User: A tryptophan sits among the helices of this site on a HEAT repeat domain-containing protein from the Pseudomonas aeruginosa group. How does a nanobody meet it?

Target: MRSVEKLTQYEPTPDVLSSVRSALSDTDELVRLVSAEALGDWKDLSSESLLDNLLKDPDWLVRGEAAISLEKIGSQKNNRNY

Starting nanobody: QVQLQESGGGLVQPGGSLRLSCAASGLTFGRQYMSWYRQAPGKERELVATTVPGTSVVQYADSVKGRFTISRDNAKNTVSLQMNSLKPEDTAVYYCNLTNYRGFNLNYYWGQGTQVTVSS

Co-folded model of the target and the binder:
Amino acid sequence: MRSVEKLTQYEPTPDVLSSVRSALSDTDELVRLVSAEALGDWKDLSSESLLDNLLKDPDWLVRGEAAISLEKIGSQKNNRNY
Amino acid sequence: QVQLQESGGGLVQPGGSLRLSCAASGLTFGRQYMSWYRQAPGKERELVATTVPGTSVVQYADSVKGRFTISRDNAKNTVSLQMNSLKPEDTAVYYCNLTNYRGFNLNYYWGQGTQVTVSS
């Protein structure tokens, strides 16, 4: 089991967030995919620009998951105005 | 068991249109990307278009942008590919694909394919 998979199972501390954000640059596309999902699920606003770069990722699944996570983060930003 | 049924292939003249459809059944838990691939004789299978579940985002191969439109009906688990301005180079077997992503697992499911032939 990859260490990033374990980190994504719980609510994140700052150290967990930092590690998962760094994993968005991993050479393994599955690591990038899982990391993008987790940051979206956590609605991590700080990762928005990193996820935006993933929209150009060579792997189409990574691009798809980045898009999903960016919508989750954008929905949180919209809900803050209600 | 995941099952995919494609329809809508056929013979059409250059400049013509076809609409492909694919219905999925037997789905389980997970995030399910539905896509179209194609394979021309002597060439590798290539991604043509895909949907991103839970969003309005779609992706296309450069060779079909502006001519093909992918759409998905989540209630019916059906994906369609509208193919306009068809060219002889679009001739291929078109395959419906479902990619199920759950946790650290990816599962790929394929239809049997439908032939599209663009010829005078």
């Amino acid at each position: 089991m990859r260490s990033v998979e374990k980190l994504t199972q719980y609510e994140p501390t700052p150290d967990v967030l930092s590690s998962v954000r760094s994993a968005l640059s991993d050479t393994d596309e599955l690591v990038r995919l899982v990391s993008a999902e987790a940051l979206g699920d956590w609605k991590d606003l700080s990762s928005e620009s990193l996820l935006d770069n993933l929209l150009k990722d060579p792997d189409w699944l990574v691009r798809g998951e980045a898009a999903i996570s960016l919508e989750k983060i954008g929905s949180q930003k919209n809900n803050r105005n209600y | 068991q995941v099952q995919l049924q494609e329809s809508g292939g056929g013979l059409v003249q250059p400049g013509g249109s076809l609409r492909l459809s694919c219905a999925a059944s037997g789905l389980t838990f997970g995030r399910q990307y539905m896509s179209w691939y194609r394979q021309a004789p002597g060439k590798e299978r290539e991604l043509v278009a895909t949907t991103v579940p839970g969003t309005s985002v779609v992706q296309y191969a450069d060779s079909v942008k502006g001519r093909f439109t992918i759409s998905r009906d989540n209630a019916k688990n059906t994906v369609s590919l509208q193919m306009n301005s068809l060219k002889p180079e679009d001739t291929a077997v078109y395959y419906c694909n479902l990619t199920n992503y759950r946790g650290f697992n990816l599962n790929y499911y394929w239809g049997q394919g439908t032939q599209v032939t663009v010829s005078s």

Reply: Every structure and outcome here is computed, and none is measured at the bench. With each chain numbered sequentially, binder Y33, L47, T50 and T99 surround that tryptophan, target W60. Each mutant puts replacements into the working design, the best nanobody so far, and is compared with it.

User: What about Y33P with V57F? In CDR1, Y33 touches target W60, L61 and G64 and hydrogen-bonds to E65. In CDR2, V57 touches target A67.

Reply: Predicted affinity decreases. Proline keeps only target W60, while phenylalanine adds R63 and G64. Losing the tyrosine ring may outweigh that gain.

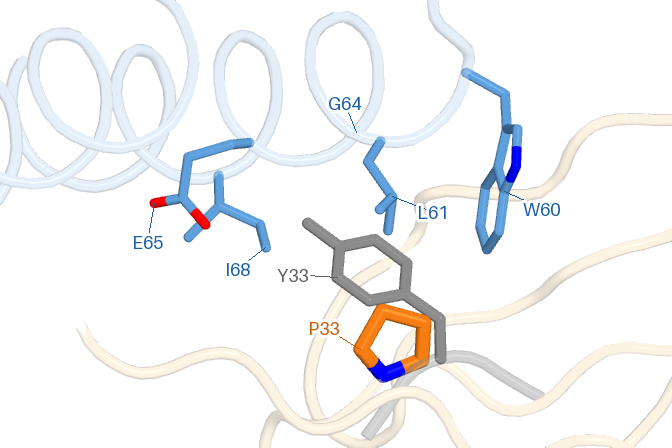
Y33P beside target W60, L61 and E65, with the old side chain gray, the new orange and target residues blue. Dashes in these pictures mark polar contacts in a single prediction; a bond that most other predictions lack is treated as absent in the text.

User: And Q32P with L106I? Q32 in CDR1 has no lasting contact, while L106 in CDR3 rests against target L30 and L61.

Reply: The prediction is about level, so the working design stays. Isoleucine keeps both leucine contacts and proline finds no stable partner, which may explain it.

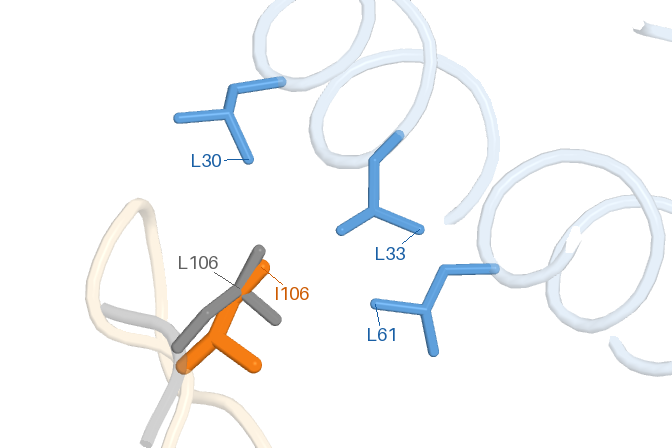
L106I near target L30 and L61.

User: How about R31K, Y33D and T55V? Besides Y33, this changes CDR1's R31, which forms salt bridges with target E37 and E65, and CDR2's T55, against target I68 and E71.

Reply: The mutant comes out far behind in the prediction, with no reliable placement. Aspartate near target E65 could be repelled, though the replacements cannot be separated.

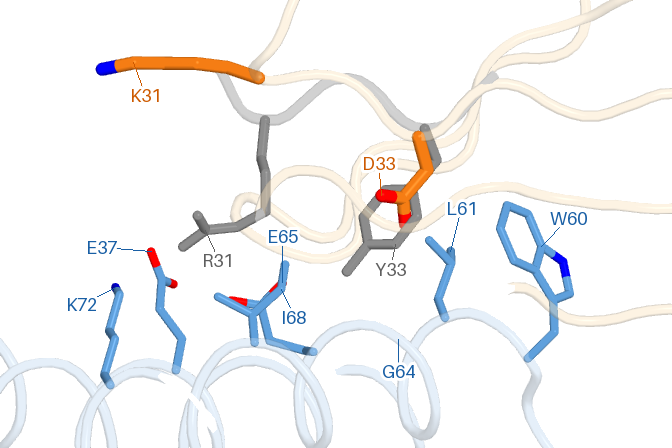
Y33D and R31K overlaid on the earlier pose, near target E37, W60 and E65.

User: What does L106F do where leucine meets target L30 and L61?

Reply: It decreases predicted affinity. The ring touches target L30 and L33 but leaves L61, and binder Y101 loses target E37. The extra bulk probably disturbs local packing.

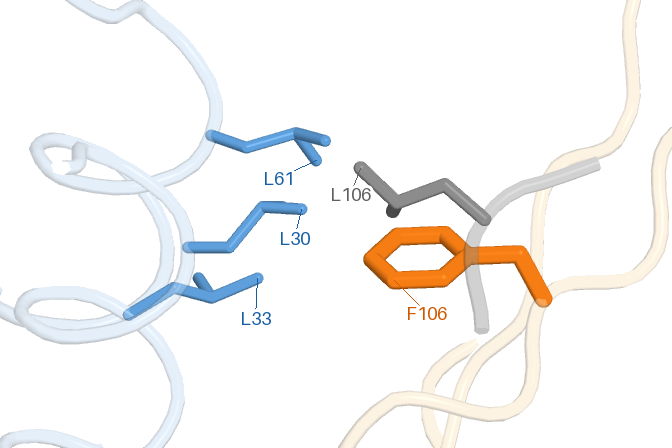
L106F among target L30, L33 and L61.

User: And Y33R, P53N and V57S? Y33 lies against target W60, CDR2's P53 against target I68, and V57 against target A67.

Reply: Predicted affinity decreases sharply, and no trustworthy complex emerges. These polar side chains plausibly suit the nonpolar contacts poorly.

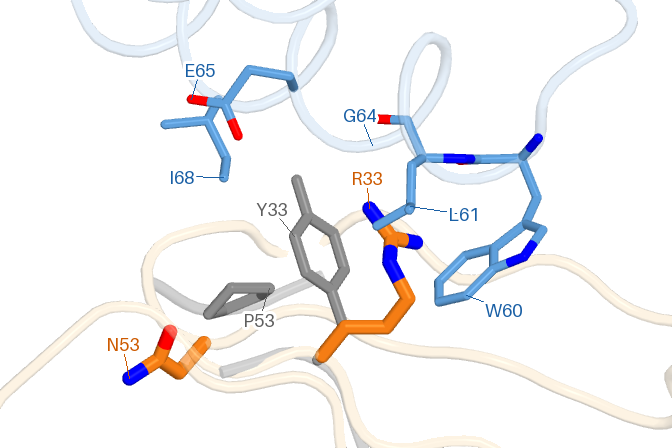
Y33R and P53N superimposed on the earlier pose, beside target W60 and I68.

User: What about F104Y? In CDR3, F104 covers target R2, V4, E5, L30 and V34.

Reply: Predicted affinity hardly moves, and F104 stays. Tyrosine touches target L7, V34 and E37, so its new contacts may offset those lost.

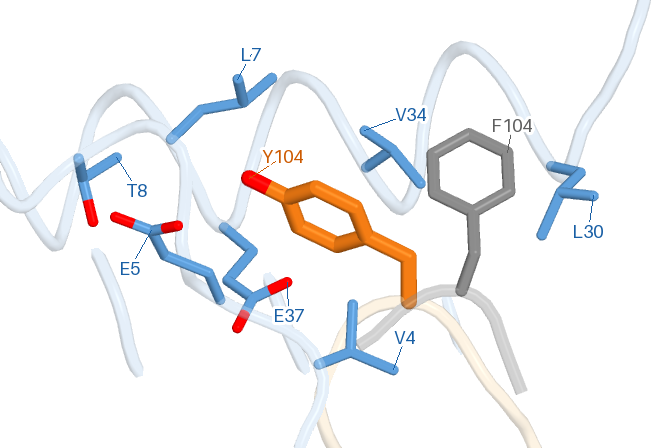
F104Y near target L7, L30, V34 and E37.

User: And R31K alone? Arginine pairs with target E37 and E65, touches I68 and lies near the positive K72.

Reply: This comes out ahead in the prediction and becomes the working design. Lysine keeps the same partners, so the contacts do not explain the gain. Its smaller charged group may simply fit better.

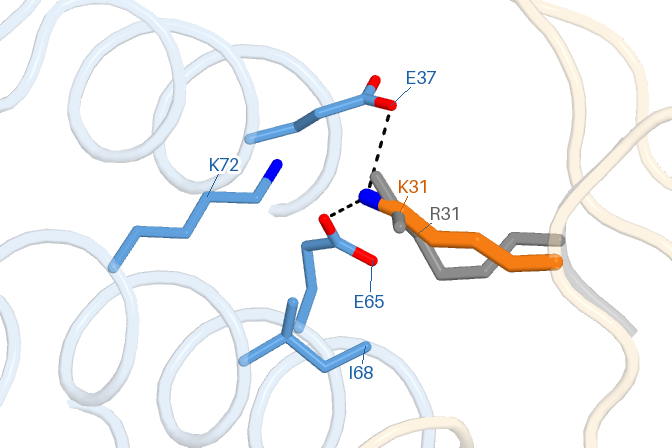
R31K among target E37, E65, I68 and K72.

User: How does L106I fare alone? Leucine now touches target L33 and L61.

Reply: It comes out behind in the prediction. Isoleucine trades target L33 for L30, and binder Y101 lets go of target E37. Branching nearer the backbone may nudge the loop in this background.

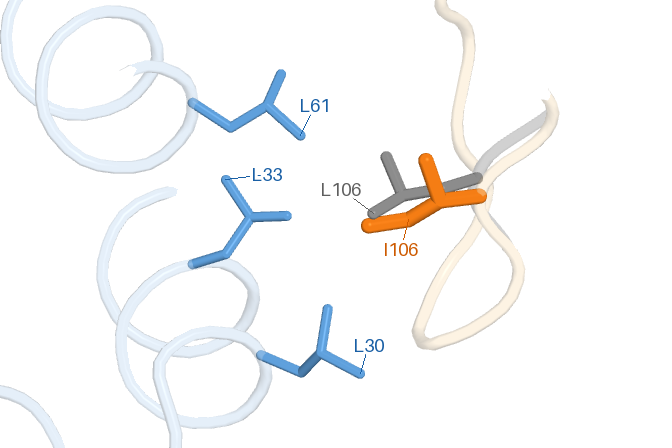
L106I beside target L30, L33 and L61.

User: What about Q32N, T55V and Y101T? Q32 lacks a regular partner, and T55 meets target I68 and E71. In CDR3, Y101 touches target L33 and E65 and hydrogen-bonds to E37.

Reply: Predicted affinity increases, and all three are carried forward. N32 remains unengaged, V55 keeps threonine's contacts, and T101 meets target L61. Binder F104 gains target R2 and V31. A smaller residue may let CDR3 settle, and valine may suit target I68, but no replacement earns individual credit.

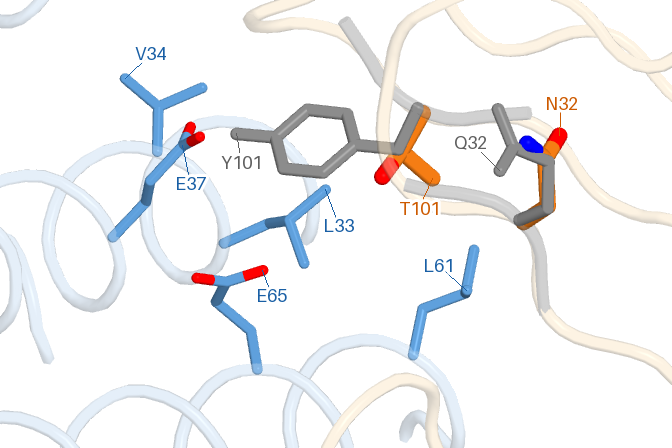
Y101T and Q32N, with target L33, E37 and L61.

User: And V57E with F104V? V57 touches target A67, while F104 spans target R2, V4, E5, L30, V31 and V34.

Reply: A large decrease in predicted affinity follows. Glutamate only grazes target A67, and valine retains just V34. Both probably sacrifice nonpolar packing.

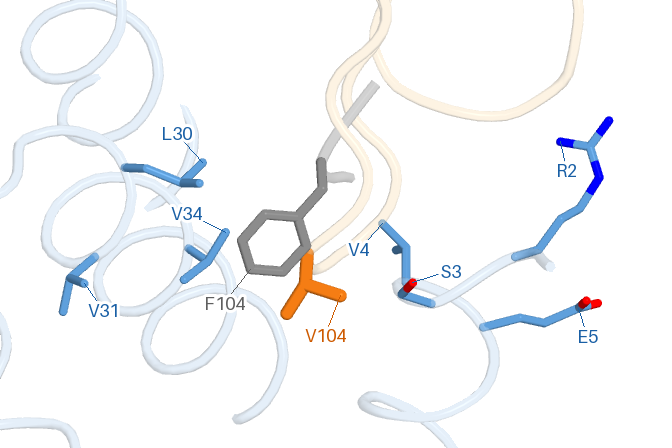
F104V near target R2, L30, V31 and V34.

User: What if those same residues become V57H and F104Y, together with T101N, where threonine touches target L61?

Reply: The prediction puts this mutant far behind. Histidine keeps target A67, asparagine hydrogen-bonds to E37, and tyrosine touches only V34 and E37. Lost CDR3 packing may matter, although F104Y alone is neutral in the starting design.

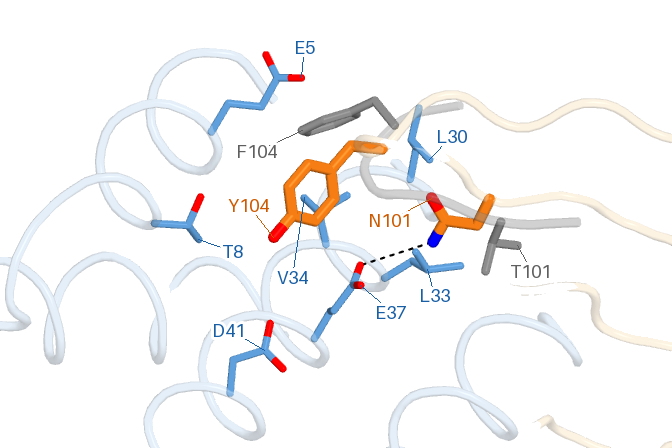
F104Y and T101N near target L30, V34 and E37.

User: How about K31R, Y33H and S35R? K31 pairs with target E37 and E65, Y33 covers target W60, L61 and G64, and CDR1's S35 just brushes target W60.

Reply: Predicted affinity decreases steeply, leaving the binding geometry uncertain. Arginine may crowd the tryptophan, though either other replacement could contribute.

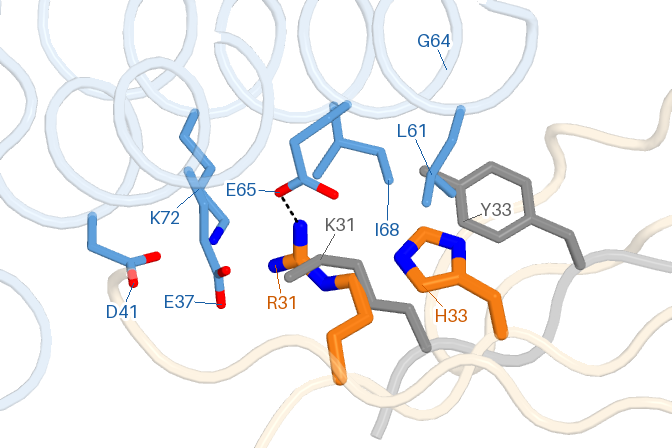
K31R and Y33H near target E37, L61 and E65.

User: And F104V alone, where the ring spans the patch around target L30, V31 and V34?

Reply: It comes out far behind in the prediction. Valine scarcely reaches target V34, suggesting that this position needs size as well as nonpolar character.

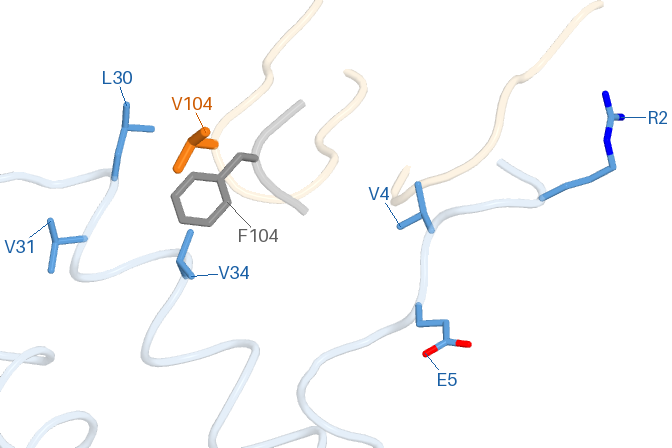
F104V with target E5, L30, V31 and V34.

User: What does P53S do where proline leans on target I68?

Reply: Predicted affinity decreases greatly, and the nanobody cannot be placed reliably. Proline probably supplies both a nonpolar surface and a backbone restraint that shapes CDR2. Serine offers neither.

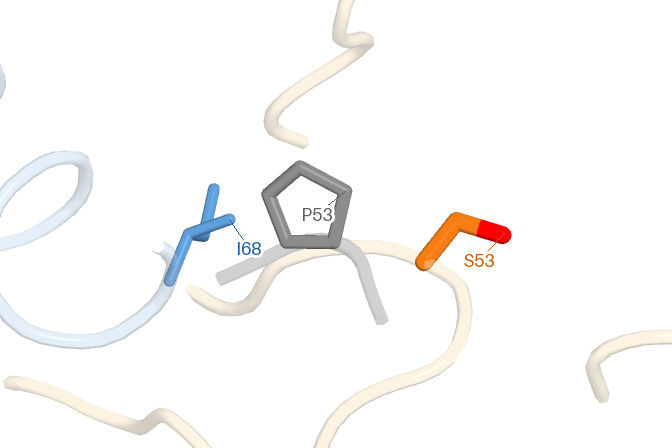
P53S laid over the earlier pose, beside target I68.

User: What about Y33F with L106I? Y33 touches target W60, L61 and G64 and hydrogen-bonds to the E65 backbone. L106 meets target L30 and L61.

Reply: The pair comes out ahead in the prediction and joins the working design. Phenylalanine gives up the hydrogen bond but keeps the packing and adds target I68, while isoleucine holds both leucines. The ring seems to matter more than its hydroxyl. L106I's earlier results hint that Y33F drives the gain, but the background has changed.

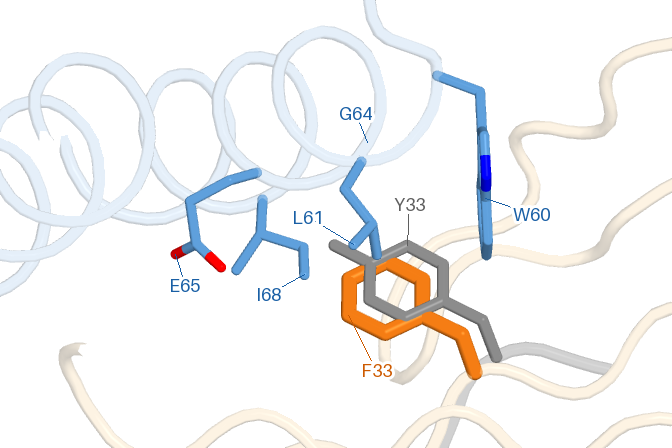
Y33F among target W60, L61, G64 and I68.

User: And K31R with I106L? Lysine bridges target E37 and E65, and isoleucine touches target L30 and L61.

Reply: Predicted affinity decreases markedly. Leucine keeps the same partners, but arginine loses target E37, and binder F33 loses target I68. That points toward arginine, consistent with R31K alone, without isolating it.

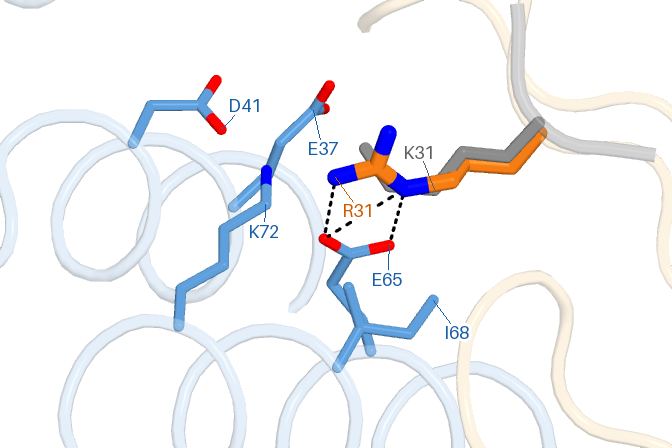
K31R near target E37, E65 and I68.

User: How does S35Y fare, where serine lightly touches target W60?

Reply: It falls far behind in the prediction, with no dependable bound structure. There is probably too little room for a ring beside the tryptophan.

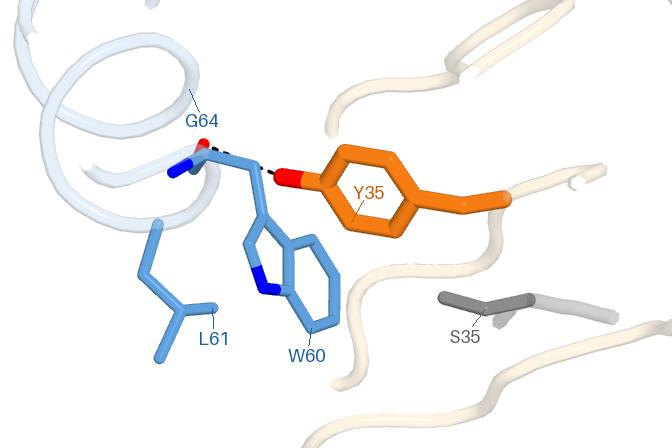
S35Y beside target W60, L61 and G64.

User: Which design leads overall, and what does this target want?

Reply: The working design carrying R31K, Q32N, Y33F, T55V, Y101T and L106I comes out far ahead of the start in the prediction, with a confidently modelled interface.

Final nanobody: QVQLQESGGGLVQPGGSLRLSCAASGLTFGKNFMSWYRQAPGKERELVATTVPGVSVVQYADSVKGRFTISRDNAKNTVSLQMNSLKPEDTAVYYCNLTNTRGFNINYYWGQGTQVTVSS

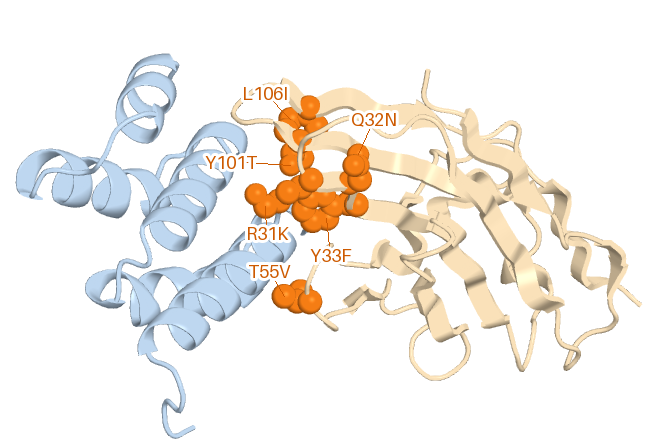
The final complex, target pale blue and binder pale orange, with side chains that differ from the start as orange spheres.

The predictions favor broad nonpolar packing supported by a well-placed positive charge. In CDR1, that means lysine at 31 for target E37 and E65, and a hydrophobic aromatic ring at 33 against target W60, L61 and I68. In CDR2, they favor proline at 53, with valines at 55 and 57 along target I68 and A67, while binder Q59 hydrogen-bonds to target W60 and R63. In CDR3, they favor a large ring at 104 over target L30, V31 and V34, accompanied by a compact threonine at 101 and, depending on the background, leucine or isoleucine at 106.

On the binder, they disfavor bulk at 35, serine at 53, a short side chain at 104 and phenylalanine at 106. Charge or proline at 33 also looks unfavorable, though that evidence comes only from combined replacements.